The binder covered a mostly helical surface of the target, a helix-turn-helix type 11 domain-containing protein. This surface ran from a short polar loop, past an isoleucine and a pair of histidines, to a stretch of charged residues and a tryptophan. The binder was a 73-residue minibinder that faced it with two helices.

Target sequence: MTHYLTKHARFTNQIELHAAVHEHIDMHWRAINKTDRTVLELLHSCSVDYLAAHISHQEMQKKLKMSNSTVRRTLRKLEKLRIIQRIPFVKPELSGLGANIYVILPVAV

Starting binder sequence: SEEDLKEIPELEKKARKQQKKLRKLGKKLERSQKRGDEEEDPKIYKEAEKELRKYIRTLRRLRRMLEKVEEEN

Predicted complex (target, then binder):
């Protein structure tokens, strides 16, 4: 019963995932603006079932009503802050259509 | 102010207590999922959501207090 996203999960349950999202927002309160928070919250909602998200930039643009450049810039910022990790495309056809895998990380020590 | 400085440690203690409870609820959910107890899972989520709202409120208040202290310096 292991979904392909589950192997990338950094949490074992949705409760700790949800708490971590808010811990990141609190820790980075000076650095995180409303746009950053909105993108992170979308990734969180996409991560509820398997604790990792698989979503294209185009779908993020549509759901959030943001430009491609805004989505890309925000994702790079969240990666740099160690809030999320982009998983390199290794295989399957599922991510070949412009979709990326994003994992929300535990708060770093 | 001096009152703000005294409240910050209390809010930190409260946040740690709330975080512990959230961790315990997470472990409870893991055990329930291993058993396949699909009727218990929603109850655990509901309790966790209630505690998470408290935790978010505590973190928000703590941030406001820290910002206030910083501006007074």
């Amino acid at each position: 019963m292991t979904h392909y996203l589950t192997k990338h999960a950094r949490f074992t349950n949705q409760i700790e995932l949800h708490a971590a999202v808010h811990e990141h927002i609190d820790m980075h309160w000076r650095a995180i603006n409303k746009t950053d928070r909105t993108v992170l919250e979308l990734l969180h909602s996409c991560s509820v079932d398997y604790l990792a998200a698989h979503i294209s930039h185009q779908e993020m643009q549509k759901k959030l009503k943001m430009s491609n450049s805004t989505v890309r810039r925000t994702l790079r910022k969240l990666e740099k802050l160690r809030i999320i990790q982009r998983i390199p495309f290794v295989k399957p056809e599922l991510s070949g259509l412009g979709a990326n895998i994003y994992v929300i990380l535990p708060v770093a020590v | 102010s001096e009152e703000d400085l005294k409240e910050i440690p209390e809010l930190e203690k409260k946040a740690r207590k709330q975080q512990k409870k959230l961790r315990k609820l997470g472990k409870k959910l893991e055990r329930s999922q291993k058993r396949g107890d699909e009727e218990e899972d929603p109850k655990i989520y509901k309790e966790a959501e209630k505690e998470l709202r408290k935790y978010i409120r505590t973190l928000r208040r703590l941030r406001r207090m820290l910002e206030k202290v910083e501006e007074e310096n």

All structures and binding effects described here were computed, and none was measured. Each design was made from, and compared with, the best one so far, called the template.

The first design combined G26L and L29W in the binder's first helix. Gly26 had grazed the target's Asn13 and Ile15, and Leu29 had rested on Ile15. Bearing these substitutions, the binder was predicted to bind far less strongly. It could not be placed reliably, perhaps because the larger side chains crowded a close approach, though neither change was isolated.

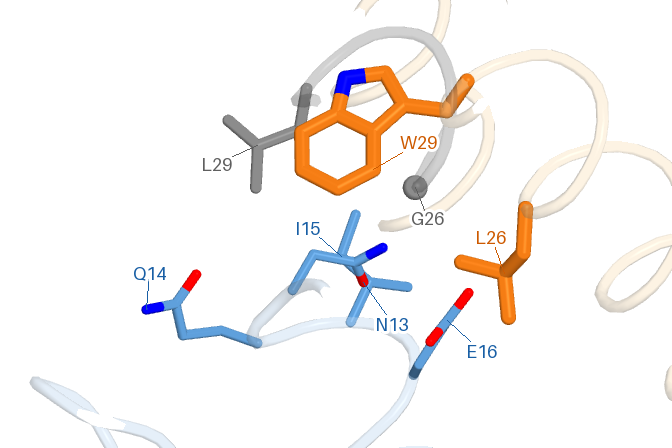
G26L and L29W beside target Asn13, Gln14, Ile15 and Glu16, with old side chains gray, new ones orange and target residues blue. The close-ups each come from a single predicted structure, whose polar contacts are dashed; the text counts only contacts that most of the models share.

Y45L replaced a second-helix tyrosine that lay against the target's Gln14. For this variant, predicted affinity rose sharply. Leu45 kept that contact and also reached target Ile15. The added nonpolar packing may have helped, as may the removal of the tyrosine's polar hydroxyl. This design became the template.

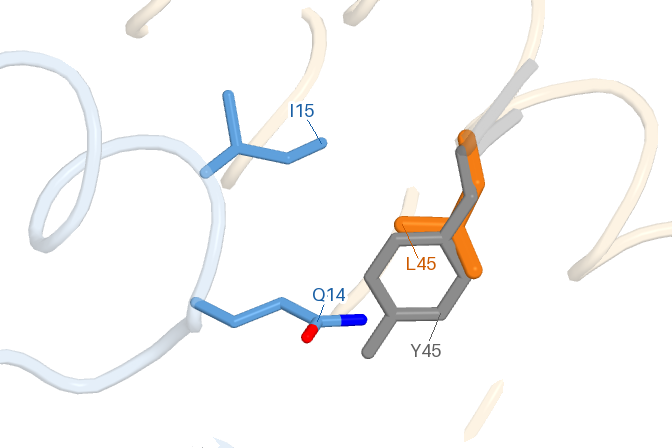
Y45L with target Gln14 and Ile15.

L22I and R63E came together, altering a first-helix leucine that touched target Ile15 and a second-helix arginine that lay on target Trp29. The upshot was much worse predicted binding, with no dependable placement. Isoleucine may have fitted poorly, or glutamate may have been repelled by the target's nearby Asp26.

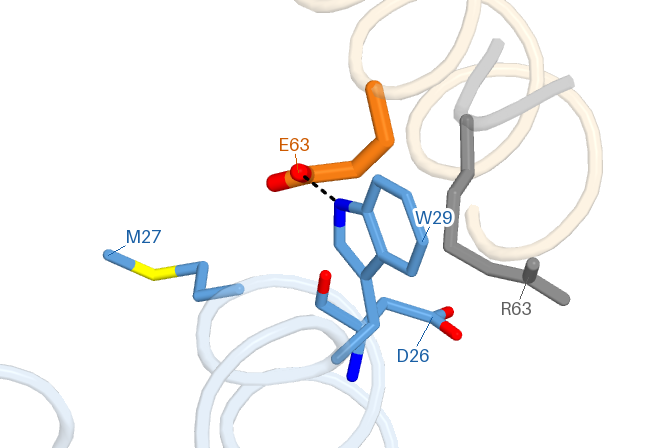
R63E with target Asp26, Met27 and Trp29.

L25T changed a first-helix leucine that only brushed target Ile15. It was worth a look, because it severely impaired predicted binding. No trustworthy complex emerged. So faint a contact hardly explained the loss, and a large nonpolar residue here may instead have supported the binder's own fold.

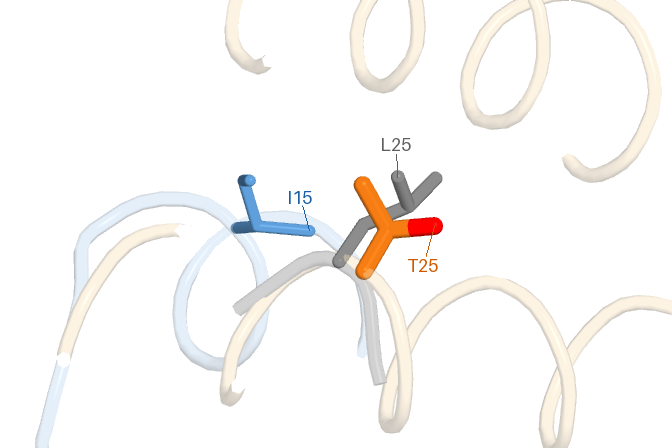
L25T with target Ile15.

The next design paired Y55K with R63I on the second helix. Tyr55 had leaned on and hydrogen-bonded to target Glu23, while Arg63 had touched target Trp29. In brief, the pair seemed to hurt modelled binding badly. Lys55 formed a salt bridge with Glu23, Ile63 met target Met27, and the binder shifted. Its Gln19 traded a hydrogen bond to target Glu23 for one to Glu16, and its Glu30 left target Thr12. The new contacts apparently did not repay the loss of the old arrangement.

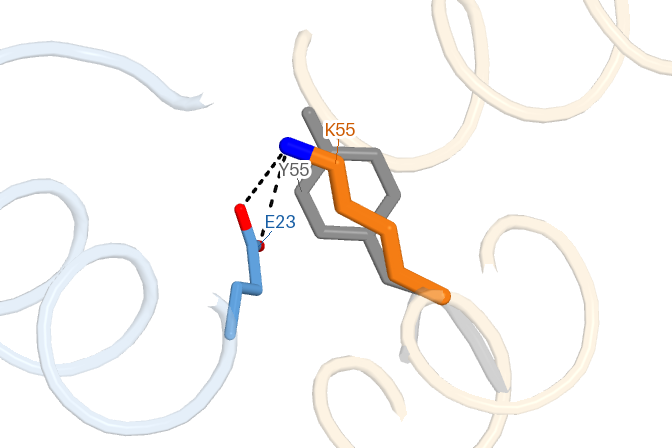
Y55K with target Glu23, the old binder laid onto the new pose.

L59Q replaced a second-helix leucine resting against target Asp26. With this substitution, the binder was expected to bind far less strongly. Its position became uncertain, which suggested that a polar amide could not supply the leucine's packing, even beside a charged target residue.

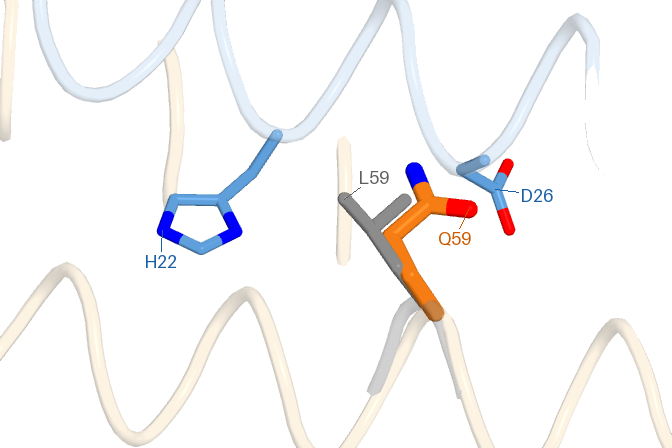
L59Q with target His22 and Asp26, the variant laid onto the earlier design's pose.

I56M altered the second-helix isoleucine lying on target His22. Computed affinity fell relative to the template. Met56 still touched His22, so the contacts did not explain the drop, although a more flexible side chain may have cost more to hold in place.

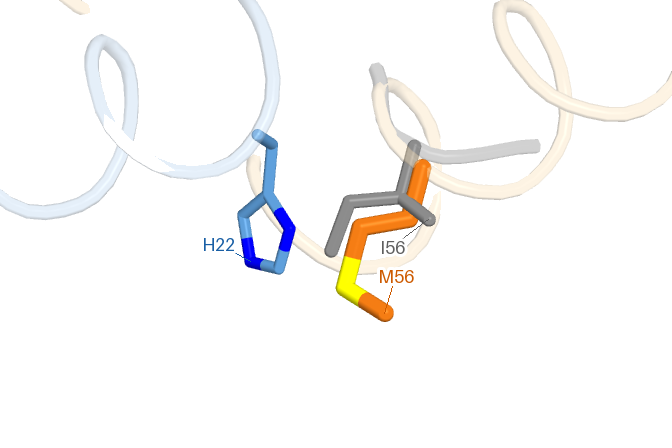
I56M with target His22.

E70L, near the end of the second helix, replaced a glutamate that formed a salt bridge with target Arg30. As it turned out, the variant was predicted to bind about the same, and it was not kept. Leu70 made no lasting target contact. The bridge was probably worth little, as is common for ion pairs exposed to water.

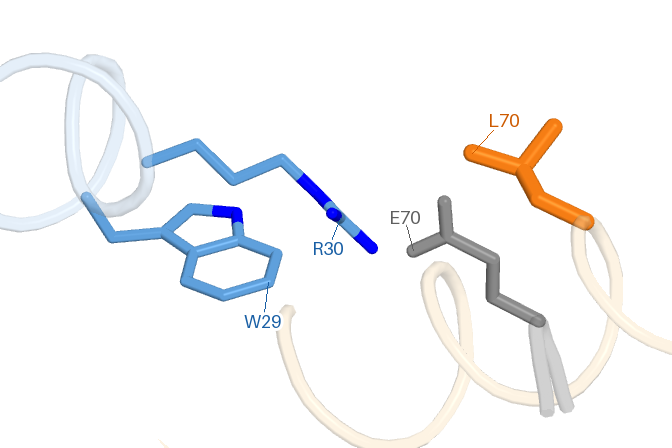
E70L with target Trp29 and Arg30.

L22M changed only the binder's Leu22, which sat against target Ile15. It deserved notice because it greatly impaired predicted binding. No reliable bound arrangement was found. Since methionine is also nonpolar, the shape of leucine seemed to matter, consistent with the earlier design containing L22I.

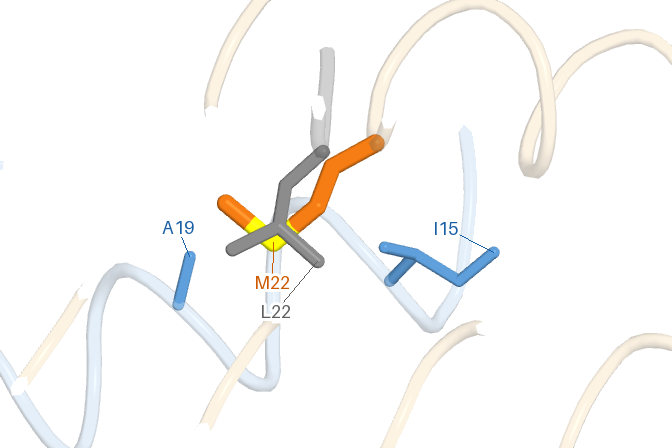
L22M with target Ile15 and Ala19.

L29I exchanged another binder leucine on target Ile15 for its isomer. In short, it seemed very harmful to modelled binding. The complex could not be modelled with confidence. Branching next to the backbone may have spoiled the fit or weakened the helix, and neither replacement tried here had come in a design that matched the template.

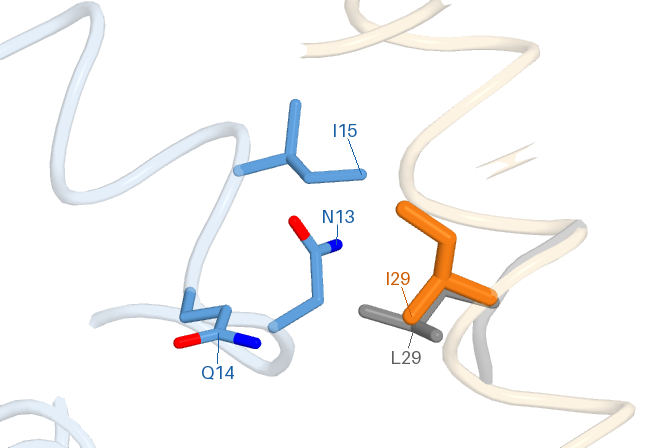
L29I with target Asn13, Gln14 and Ile15, the variant laid onto the earlier design's pose.

A48M and Y55L were combined on the second helix, where Ala48 had touched target Ile15 and Tyr55 had hydrogen-bonded to target Glu23. Carrying both, the binder was predicted to bind much more weakly and had no clear placement. Methionine may have crowded Ile15, and leucine could not make the tyrosine's hydrogen bond, but their effects could not be separated.

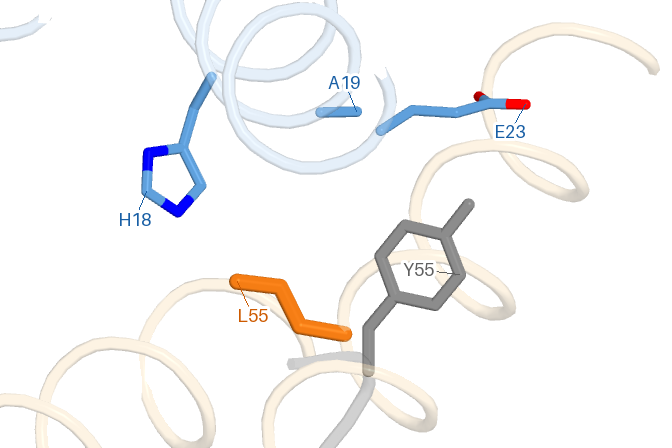
Y55L with target His18, Ala19 and Glu23.

G26S added a small side chain where the binder's glycine had skimmed target Asn13 and Ile15. For this variant, predicted affinity fell steeply. Ser26 hydrogen-bonded to target Asn13 and Glu16, but the binder's Leu22 and Leu29 lost Ile15, and its Glu30 lost the hydrogen bond to target Thr12. Even serine seemed to wedge the surfaces apart, which also fitted the result of the design containing G26L.

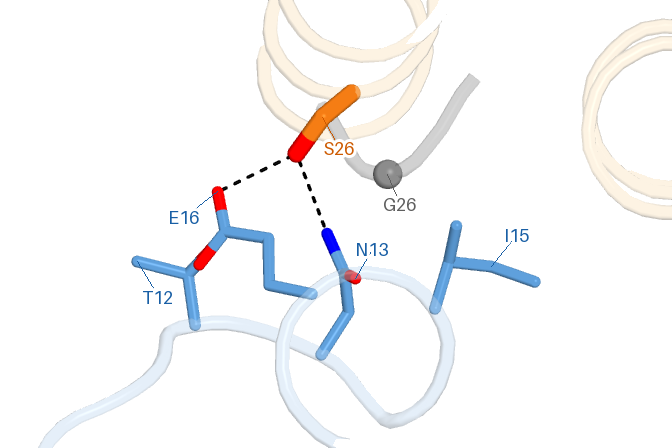
G26S with target Thr12, Asn13, Ile15 and Glu16.

Q19K and L66T changed one residue on each helix. Gln19 had hydrogen-bonded to target Glu23, while Leu66 had no regular partner on the target. The result was better predicted binding. Lys19 formed a salt bridge with Glu23, the binder's Leu59 gained contact with that same residue, and Thr66 stayed unengaged. Charge pairing was the likelier cause, though it was not tested alone. Both changes joined Y45L in the template.

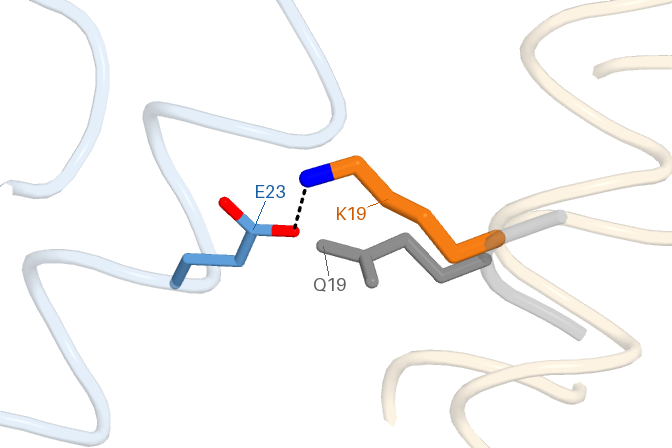
Q19K with target Glu23.

R60K replaced a second-helix arginine that sat near the similarly charged Arg37 of the target. The change was notable for leaving predicted binding about where it was, and it was not adopted. Lys60 only grazed target Asp26. Keeping a positive charge probably altered the local electrostatics little.

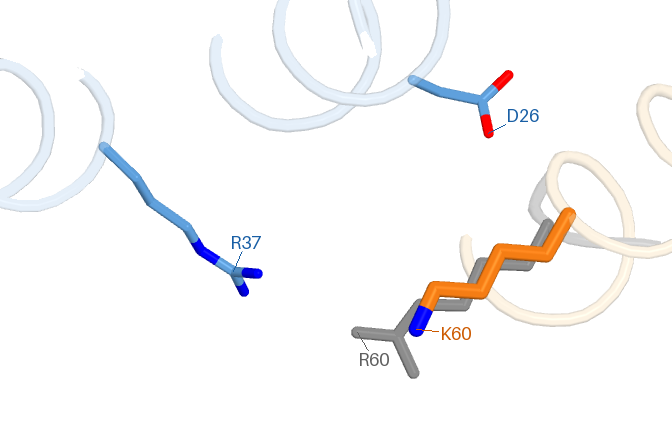
R60K with target Asp26 and Arg37.

L25F came with E49N. The binder's Leu25 had lightly touched target Ile15, and its second-helix Glu49 had no persistent target contact. On balance, the pair seemed neutral for computed binding, and the template stood. Phe25 still just brushed Ile15, and Asn49 found no stable partner. Unlike threonine, phenylalanine may have preserved the nonpolar bulk needed at position 25.

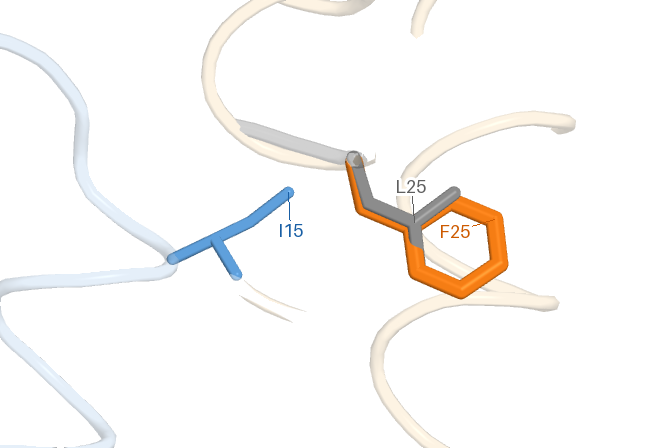
L25F with target Ile15.

E49L then changed that same unengaged glutamate alone. Bearing this substitution, the binder was predicted to bind with essentially unchanged strength, and the change was set aside. Leu49 likewise made no consistent target contact, suggesting that this position contributed little to the interface.

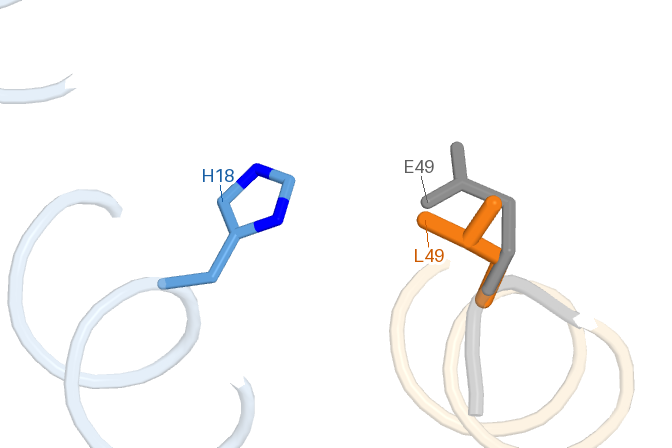
E49L with target His18.

L45F and E67K lay at opposite ends of the second helix. Leu45 had touched target Gln14 and Ile15, and Glu67 had formed a salt bridge with target Arg30. For this variant, predicted affinity stayed level, so neither change was kept. Phe45 touched only Gln14, Lys67 lay on target Trp29, and the binder's Gln33 gained a hydrogen bond to Gln14. Gains may have offset losses, or the earlier benefit of Y45L may have owed more to removing the hydroxyl than to reaching Ile15.

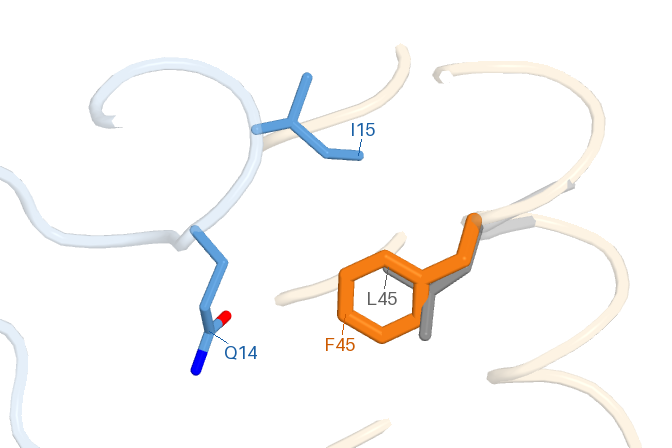
L45F with target Gln14 and Ile15.

The best design overall carried Q19K, Y45L and L66T. It was predicted to bind far better than the starting binder, and its interface was modelled with confidence.

Final binder sequence: SEEDLKEIPELEKKARKQKKKLRKLGKKLERSQKRGDEEEDPKILKEAEKELRKYIRTLRRLRRMTEKVEEEN

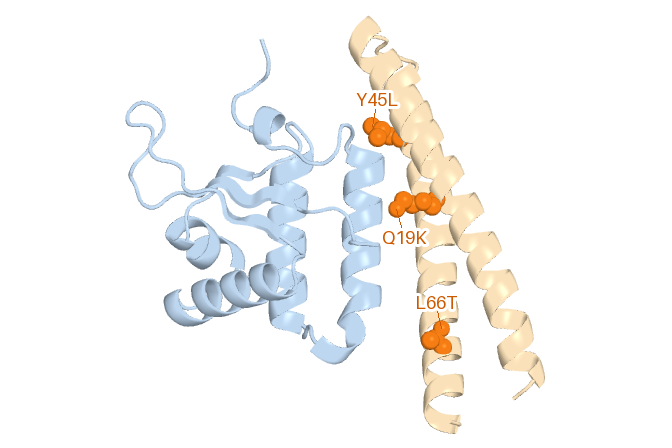
The whole final complex, with the target pale blue, the binder pale orange and side chains that differ from the start as orange spheres.

The predictions favored a close nonpolar fit around the target's Ile15, supplied by the binder's Leu22, Leu29, Leu45 and Ala48, with Gly26 leaving room and a large nonpolar residue at position 25. Beside this cluster, binder Glu30 hydrogen-bonded to target Thr12 and Asn13, and binder Leu52 covered target His18, Ala19 and His22, although neither binder residue was varied. Farther along, the favored binder had Ile56 on target His22 and surrounded target Glu23 with a positive Lys19, a hydrogen-bonding Tyr55 and a nonpolar Leu59. Its Arg63 paired with target Asp26 and lay on Trp29. The evidence for binder positions 19, 48, 55 and 63 came only from paired changes.

The predictions argued against adding a side chain at binder position 26, putting polar residues at 25 or 59, returning to tyrosine at 45, and assuming that similar nonpolar residues were interchangeable at 22, 29 or 56. The changes tried at 49, 60, 67 and 70 were tolerated without gain. New polar contacts accompanied better predicted binding only when the existing packing stayed in place.